Tuning a minibinder against a DsbA-like protein

The target was a DSBA-like thioredoxin domain-containing protein from Actinomycetota, possibly just one domain of the full protein. Its binding site combined helices bearing aromatic and positively charged side chains with several loops and a little strand.

Target sequence: MKVTYWSDFACPYCYVGETRLHKAIESLGLADDVEVEMKAFELYPDAPREVQGTTLDRFARKYRLTRAAARQRIDSISAMGRAEGIDFNYATTRNTNMFDAHRLTKLAHEQGNTRFEELCFHAYFVDNEVMSDHAVLRRLAKQAGLPEADVERVLSSDEYADAVRADEREAHSMGVNAVPFFVVDGKYTISGAQPIEEMTRVLTNARDAALAEDTTEGGACGPEGCAI

The starting design was a helical minibinder of 84 residues: GLYDHMRELGFDAEDLMEAQQVKADEAAKRGATVDDPRVQAKVFAYLAEKAEVIELPEEVWEAIEEFFDEVSSREELLAALDEN

Predicted complex (target, then binder):
């Protein structure tokens, strides 16, 4: 089974959604049978590399709210994360350009490593680190177990820039304009950070459809037809 | 689709991320799919309210109302928001 999902490190529902997805996979006993690939999406593609303020500042300004009202709005999102065991500090996140984090995620995926992307979400939303800072990215990559030589090669070059842009073009060609967006076995979709129960239902359906396809040589169909 | 049109009207990627999550939450609350007309109506009502708050042009509101002709009137959409 393969799950691909378009995601961005600046996206709080992406962090909640990926956490719920992994819990659903674990609850089904599929941890060794599911490949998960994060594909790049950028909520803020024009974000500078330098910190311009916090998410609280941005929400208050964008929605013309008092800081107290903006914080209350952000706290409902943080509560979703806390229900999943994430100590969300969304109000104090420092949004910067995410492109280099996405490029390193491509390196990690080629090495079968999903730990790097998980550490990036934690660094941004829990520890409120600056994701455009190459010192931060090097430290997270080392923690994930990515080889130092590979990391330095990527950060000192444009390696994976085209792969990141290809993911973004693929999203647009599919009509994906919002994240997180999950695709299971290229057929079943999950839009947003849906409950674990819904993710479990979709994963179960995908597994059962794959088993039925393997057992239905010669085109045999049940009373309900061949639909999944 | 709707989200492509909303981007053209001035909603940014953050706005659409939030609207998608409103859709996911409403579908879960109802035990329905994201394609359920009542779930879609809630998303459209959310976008209409957001457009007013961030002071998008009047054309955005008119486009949202035009899109909603198949679902419900403006009054019914506002009532759907109050039901939560």
């Amino acid at each position: 089974m393969k799950v691909t999902y378009w995601s961005d490190f600046a996206c709080p529902y992406c962090y909640v959604g990926e956490t719920r997805l992994h819990k659903a996979i674990e609850s089904l006993g599929l941890a060794d049978d599911v490949e998960v690939e994060m594909k790049a999406f950028e909520l803020y593609p024009d974000a500078p590399r330098e910190v311009q303020g916090t998410t609280l500042d941005r929400f208050a300004r964008k929605y013309r709210l008092t800081r107290a009202a903006a914080r209350q709005r952000i706290d409902s999102i943080s509560a979703m994360g806390r229900a999943e065991g994430i100590d969300f500090n969304y109000a104090t996140t420092r949004n910067t350009n995410m492109f280099d984090a996405h490029r390193l995620t491509k390196l990690a995926h080629e090495q079968g490593n999903t730990r790097f992307e998980e550490l990036c979400f934690h660094a941004y939303f829990v520890d409120n680190e600056v994701m455009s800072d190459h010192a931060v990215l090097r430290r997270l990559a080392k923690q994930a177990g990515l080889p130092e030589a590979d990391v330095e090669r990527v950060l000192s070059s444009d390696e994976y820039a085209d792969a990141v842009r290809a993911d973004e073009r693929e999203a647009h060609s599919m009509g994906v304009n919002a994240v997180p967006f999950f695709v299971v076995d290229g057929k079943y979709t999950i839009s947003g950070a849906q409950p674990i129960e819904e993710m479990t239902r979709v994963l179960t359906n995908a597994r059962d459809a794959a088993l039925a396809e393997d057992t239905t040589e010669g085109g045999a169909c049940g009373p309900e037809g061949c639909a999944i | 689709g709707l989200y492509d049109h909303m981007r053209e009207l001035g909603f940014d990627a953050e706005d659409l991320m939030e609207a998608q999550q409103v859709k996911a939450d409403e579908a879960a609350k109802r035990g329905a799919t994201v394609d359920d007309p009542r779930v879609q109506a809630k998303v459209f009502a959310y976008l209409a309210e957001k457009a007013e708050v961030i002071e998008l042009p009047e054309e955005v509101w008119e486009a949202i109302e035009e899109f909603f002709d198949e679902v419900s009137s403006r009054e019914e959409l506002l009532a759907a928001l109050d039901e939560n």

All structures and binding changes described here were predicted by computer, not observed in an experiment. In each round, a script made mutations in the parent sequence, meaning the best design up to that point.

Round 1 tried E18M in the binder's second helix, where the glutamate only grazed target Y13, F59 and Y63. The binder carrying it was predicted to match the parent sequence, and the mutation was not kept. Methionine settled against target Y13, F59 and I77, but the extra nonpolar contact brought no evident gain.

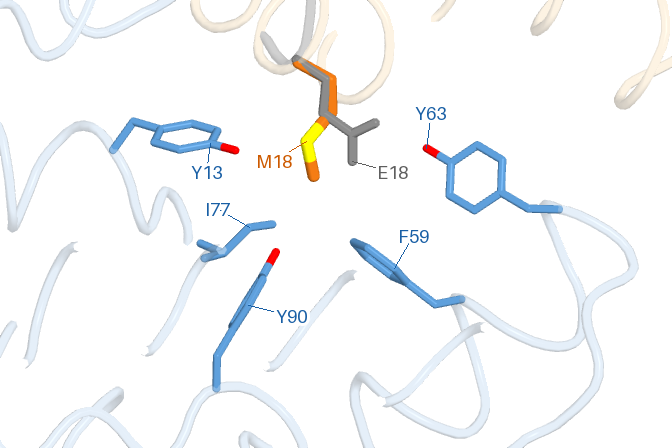
E18M, with the old side chain in gray, the new one in orange, and target residues including Y13, F59 and I77 in blue. The close-ups each come from a single predicted structure, whose polar contacts are dashed; some don't hold up in repeat predictions, and the text doesn't count them.

Round 2 made Q20W in the same helix. The glutamine lay against target A178, S191 and G192 and hydrogen-bonded to the backbone of V179 and P180. In the model, this variant behaved as a badly compromised binder. Tryptophan retained only A178, and contacts shifted elsewhere in the interface. Its bulky ring probably could not reproduce the amide's fit against the target backbone.

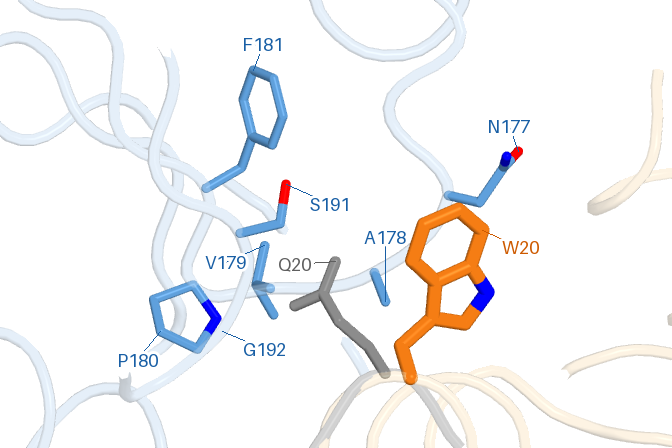
Q20W beside target A178, V179, P180, S191 and G192.

Round 3 tested E14Q, also in the second helix. The glutamate formed salt bridges with target R58 and K62, and both touched and hydrogen-bonded to Y44. The result was a predicted hit comparable to the parent sequence, which stayed in place. Glutamine hydrogen-bonded to target Y44, R58 and Y63 and leaned on F59 and K62, perhaps offsetting the lost charge.

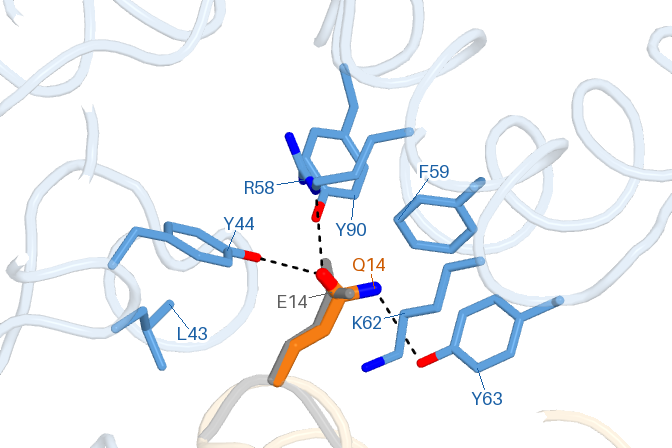
E14Q among target Y44, R58, F59, K62 and Y63.

Round 4 combined E14Q with M17F. Binder E14 held target Y44, R58 and K62, while M17, a turn along, nestled against target C11, P12, Y13 and L43. Predicted recognition of the target was far poorer than in the parent sequence, and the variant could not be placed reliably. Since E14Q alone was tolerated, suspicion fell on the rigid phenylalanine, which may not fit where flexible methionine did.

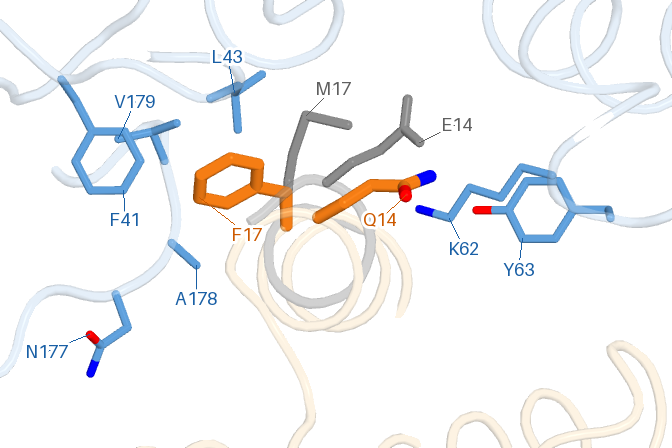
E14Q and M17F laid onto the parent sequence's pose, near target F41, L43, K62 and Y63.

Round 5 paired Q20R, at the glutamine bonded to the target backbone, with V53S, at a third-helix valine resting on target Y63. This variant's computed binding was much weaker than that of the parent sequence. Arginine touched target A178 and hydrogen-bonded to S191 but lost the backbone bonds, while serine merely brushed target R64. Either loss could have contributed.

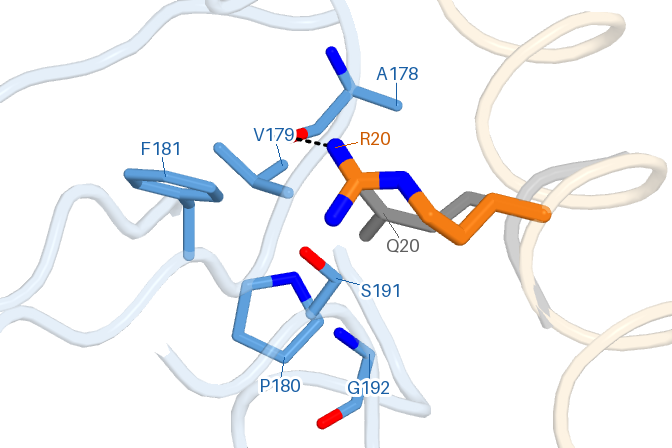
Q20R near target A178, V179, P180 and S191.

Round 6 introduced K50L in the third helix, where the lysine lay along target Y63 and hydrogen-bonded to it. The predicted effect was stronger binding, and the variant became the parent sequence. Leucine kept the contact without the hydrogen bond. A nonpolar side chain plausibly suited the tyrosine ring better, since a charged one is costly to shield from water.

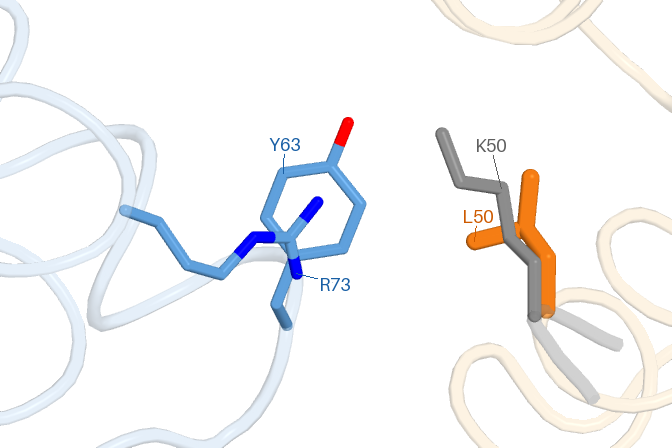
K50L with target Y63 and R73.

Round 7 made L50Q and V53H, changing nonpolar binder residues that both sat against target Y63. The binder carrying them was predicted to underperform the parent sequence. Both new side chains still met Y63, and histidine hydrogen-bonded to its backbone, but binder E55 lost its packing against target R64. The result fitted a preference for nonpolar contact at binder position 50, without isolating it.

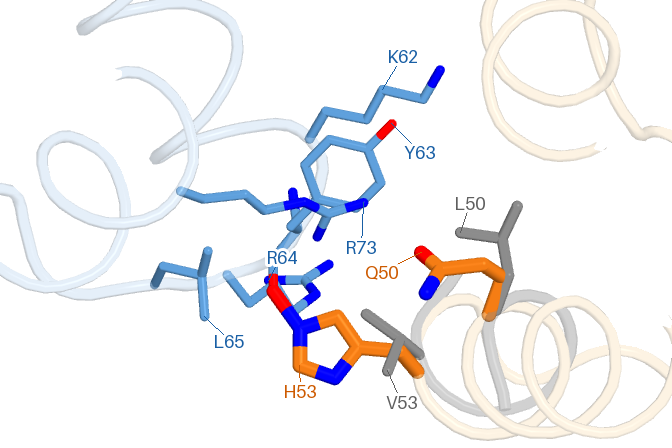
L50Q and V53H near target Y63, R64 and R73.

Round 8 brought A24V and E55G. The second-helix alanine scarcely reached target S191 and Q194, while the loop glutamate formed a salt bridge with target R64. The variant behaved as an improved binder in the model and became the parent sequence. Valine rested on target Q194, and glycine made no lasting contact. Binder Q21 also gained target M80, while binder A28 left target P195. Better filling near Q194 or a more flexible loop might explain the gain.

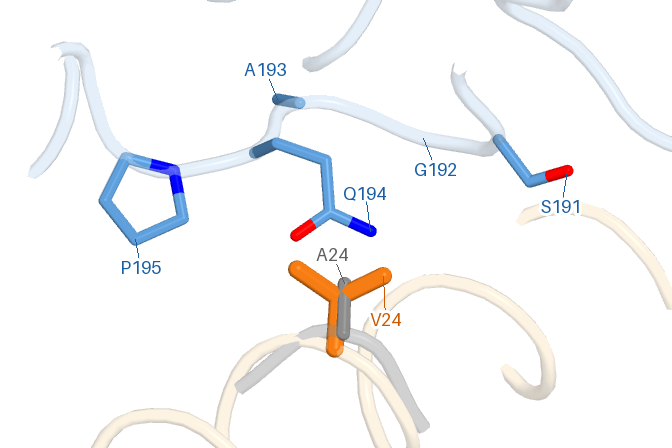
A24V beside target S191, Q194 and P195.

Round 9 tried D15T and E18I in the second helix. The aspartate formed a salt bridge with target K62, and the glutamate by now touched and hydrogen-bonded to target Y13. This binder was a weaker predicted hit than the parent sequence. Threonine only skimmed target K62 and Y63, isoleucine moved to target F59, and binder Y46 lost a hydrogen bond to target R73. The lost polar contacts may have outweighed the new packing.

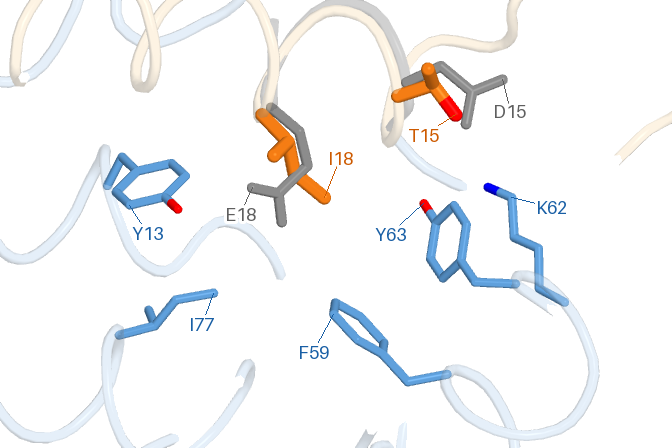
D15T and E18I among target Y13, F59, K62 and Y63.

Round 10 tested V53E, replacing the valine that lay against target Y63. Modelled recognition of the target was about equal to that of the parent sequence, so the mutation was set aside. Glutamate still touched Y63 and added a salt bridge with target R73, but binder Y46 lost its bond to that arginine and binder Y3 slipped off target A178. Gains and losses may have cancelled.

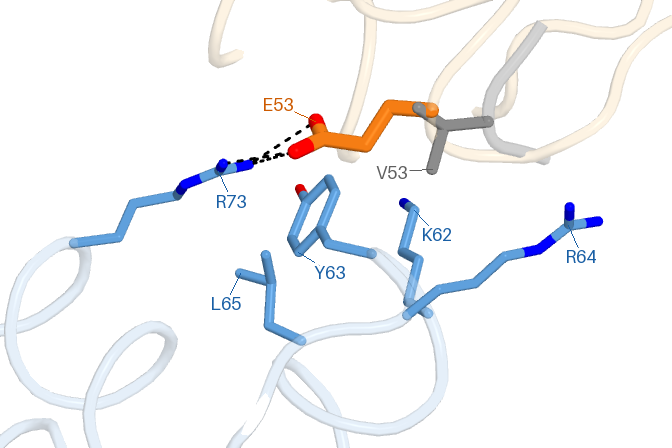
V53E near target Y63, R64 and R73.

Round 11 made Q20M, at the glutamine that bonded to the backbone of target V179 and P180. This variant's predicted binding was far weaker than that of the parent sequence, and no dependable binding arrangement emerged. Methionine is close to glutamine in size but lacks its amide, suggesting that this position needed hydrogen bonding as well as shape.

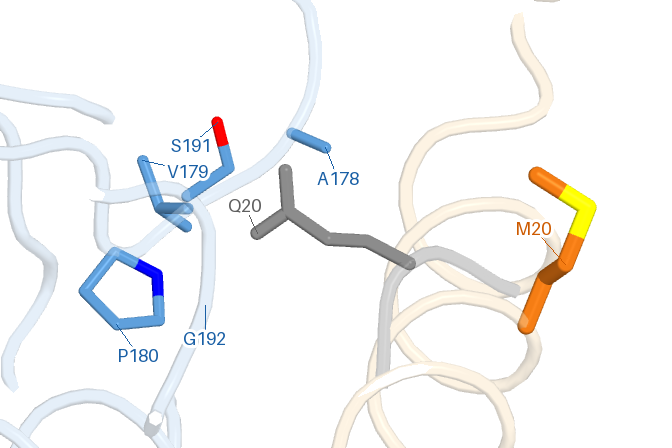
Q20M laid onto the parent sequence's pose, beside target V179, P180 and S191.

Round 12 combined V53E with D69L. The valine touched target Y63, whereas the aspartate, in the binder's fourth helix, had no regular contact with the target. The expected effect was stronger binding, and both mutations entered the parent sequence. Binder E53 formed a salt bridge with target R73, while L69 made no lasting contact. Because V53E alone had been neutral, adding D69L apparently made the difference, though the contacts did not explain how.

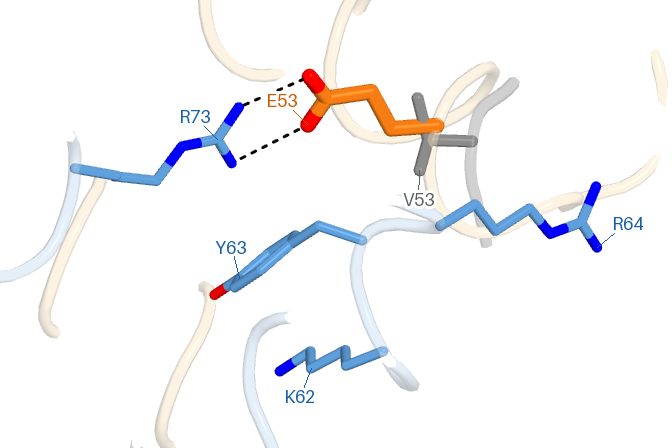
V53E with target K62, Y63, R64 and R73.

Round 13 tried E14D, shortening the side chain that engaged target Y44, R58 and K62. The binder carrying it was predicted to fall far short of the parent sequence, and its position on the target was uncertain. Aspartate kept the charge, whereas the tolerated glutamine had kept the length, so reach probably mattered more here.

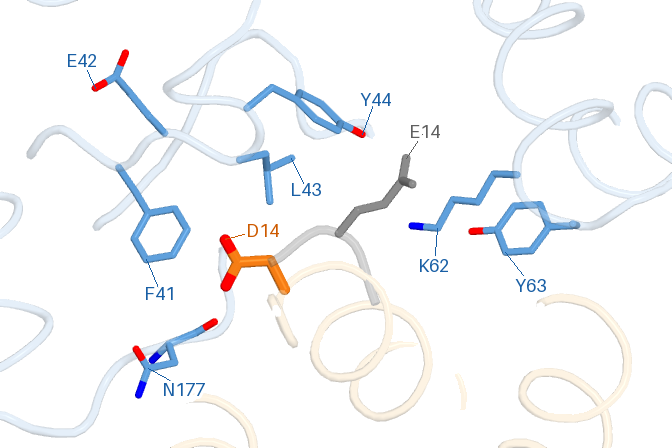
E14D laid onto the parent sequence's pose, near target L43, Y44 and K62.

Round 14 paired E18F with V24A. The glutamate hydrogen-bonded to target Y13, and the valine touched target Q194. In the model, the variant behaved as a binder equivalent to the parent sequence and was not adopted. Phenylalanine met target Y13, F59 and I77, alanine largely withdrew from Q194, and binder A28 regained target P195. The mutations may each have been neutral, or may have offset one another.

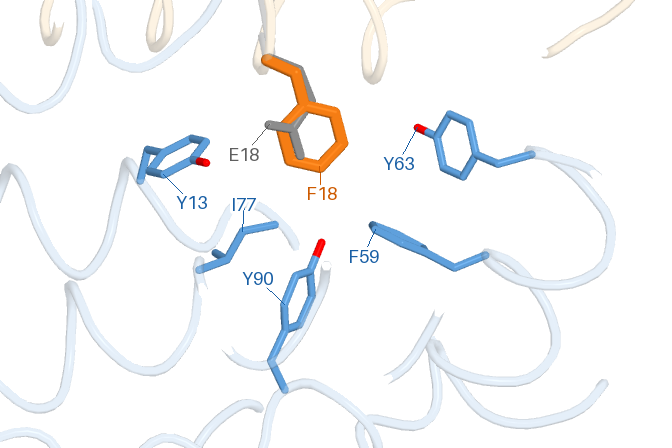
E18F among target Y13, F59, Y63 and I77.

Round 15 made D4N and Q21F. The first-helix aspartate hydrogen-bonded to target N177, while the second-helix glutamine touched target Y13, M80 and A193 and bonded to the A193 backbone. This binder was predicted to be a weaker hit than the parent sequence. Asparagine preserved the N177 bond, but phenylalanine kept only Y13 and M80, and binder Q20 lost contact with target S191. The missing backbone bond was a plausible cause, although neither mutation was tested alone.

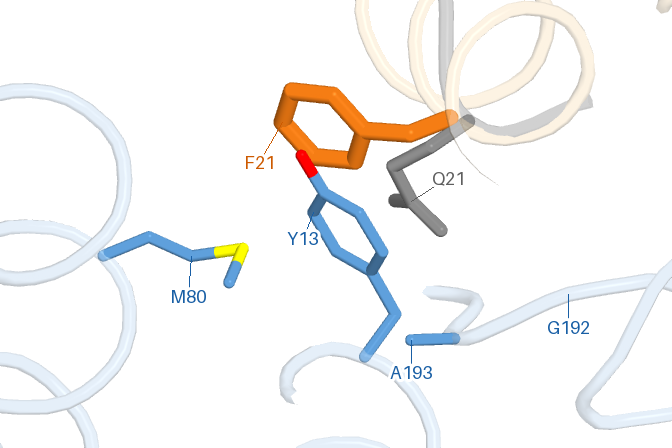
Q21F beside target Y13, M80, G192 and A193.

The best design overall came from round 12 and carried A24V, K50L, V53E, E55G and D69L. It was predicted to bind far better than the starting design, with a confidently modelled interface.

Final sequence: GLYDHMRELGFDAEDLMEAQQVKVDEAAKRGATVDDPRVQAKVFAYLAELAEEIGLPEEVWEAIEEFFLEVSSREELLAALDEN

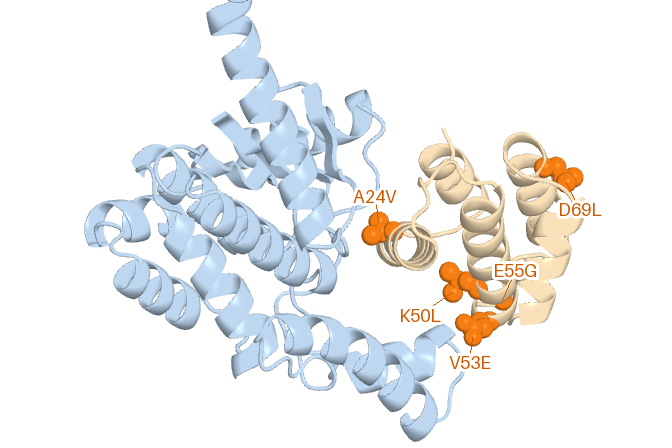
The final complex, with the target in pale blue, the binder in pale orange, and side chains that differ from the start as orange spheres.

For this target, the predictions favored a binder anchored by its second helix. That meant glutamine at position 20 to bond with the backbone of target V179 and P180, and probably another at 21 for target A193. Binder position 14 called for a long polar side chain, glutamate or glutamine, reaching target Y44 and R58. Flexible methionine at 17 suited the patch around target C11 and L43, while binder position 18 was more forgiving.

Around that core, the predictions favored leucine at binder position 50 against target Y63. Valine at 24 with glycine at 55, and glutamate at 53 with leucine at 69, were supported as pairs. The changes to avoid were shortening binder residue 14, putting a rigid ring at 17, and trading hydrogen bonds to the target backbone for bulk or nonpolar contact.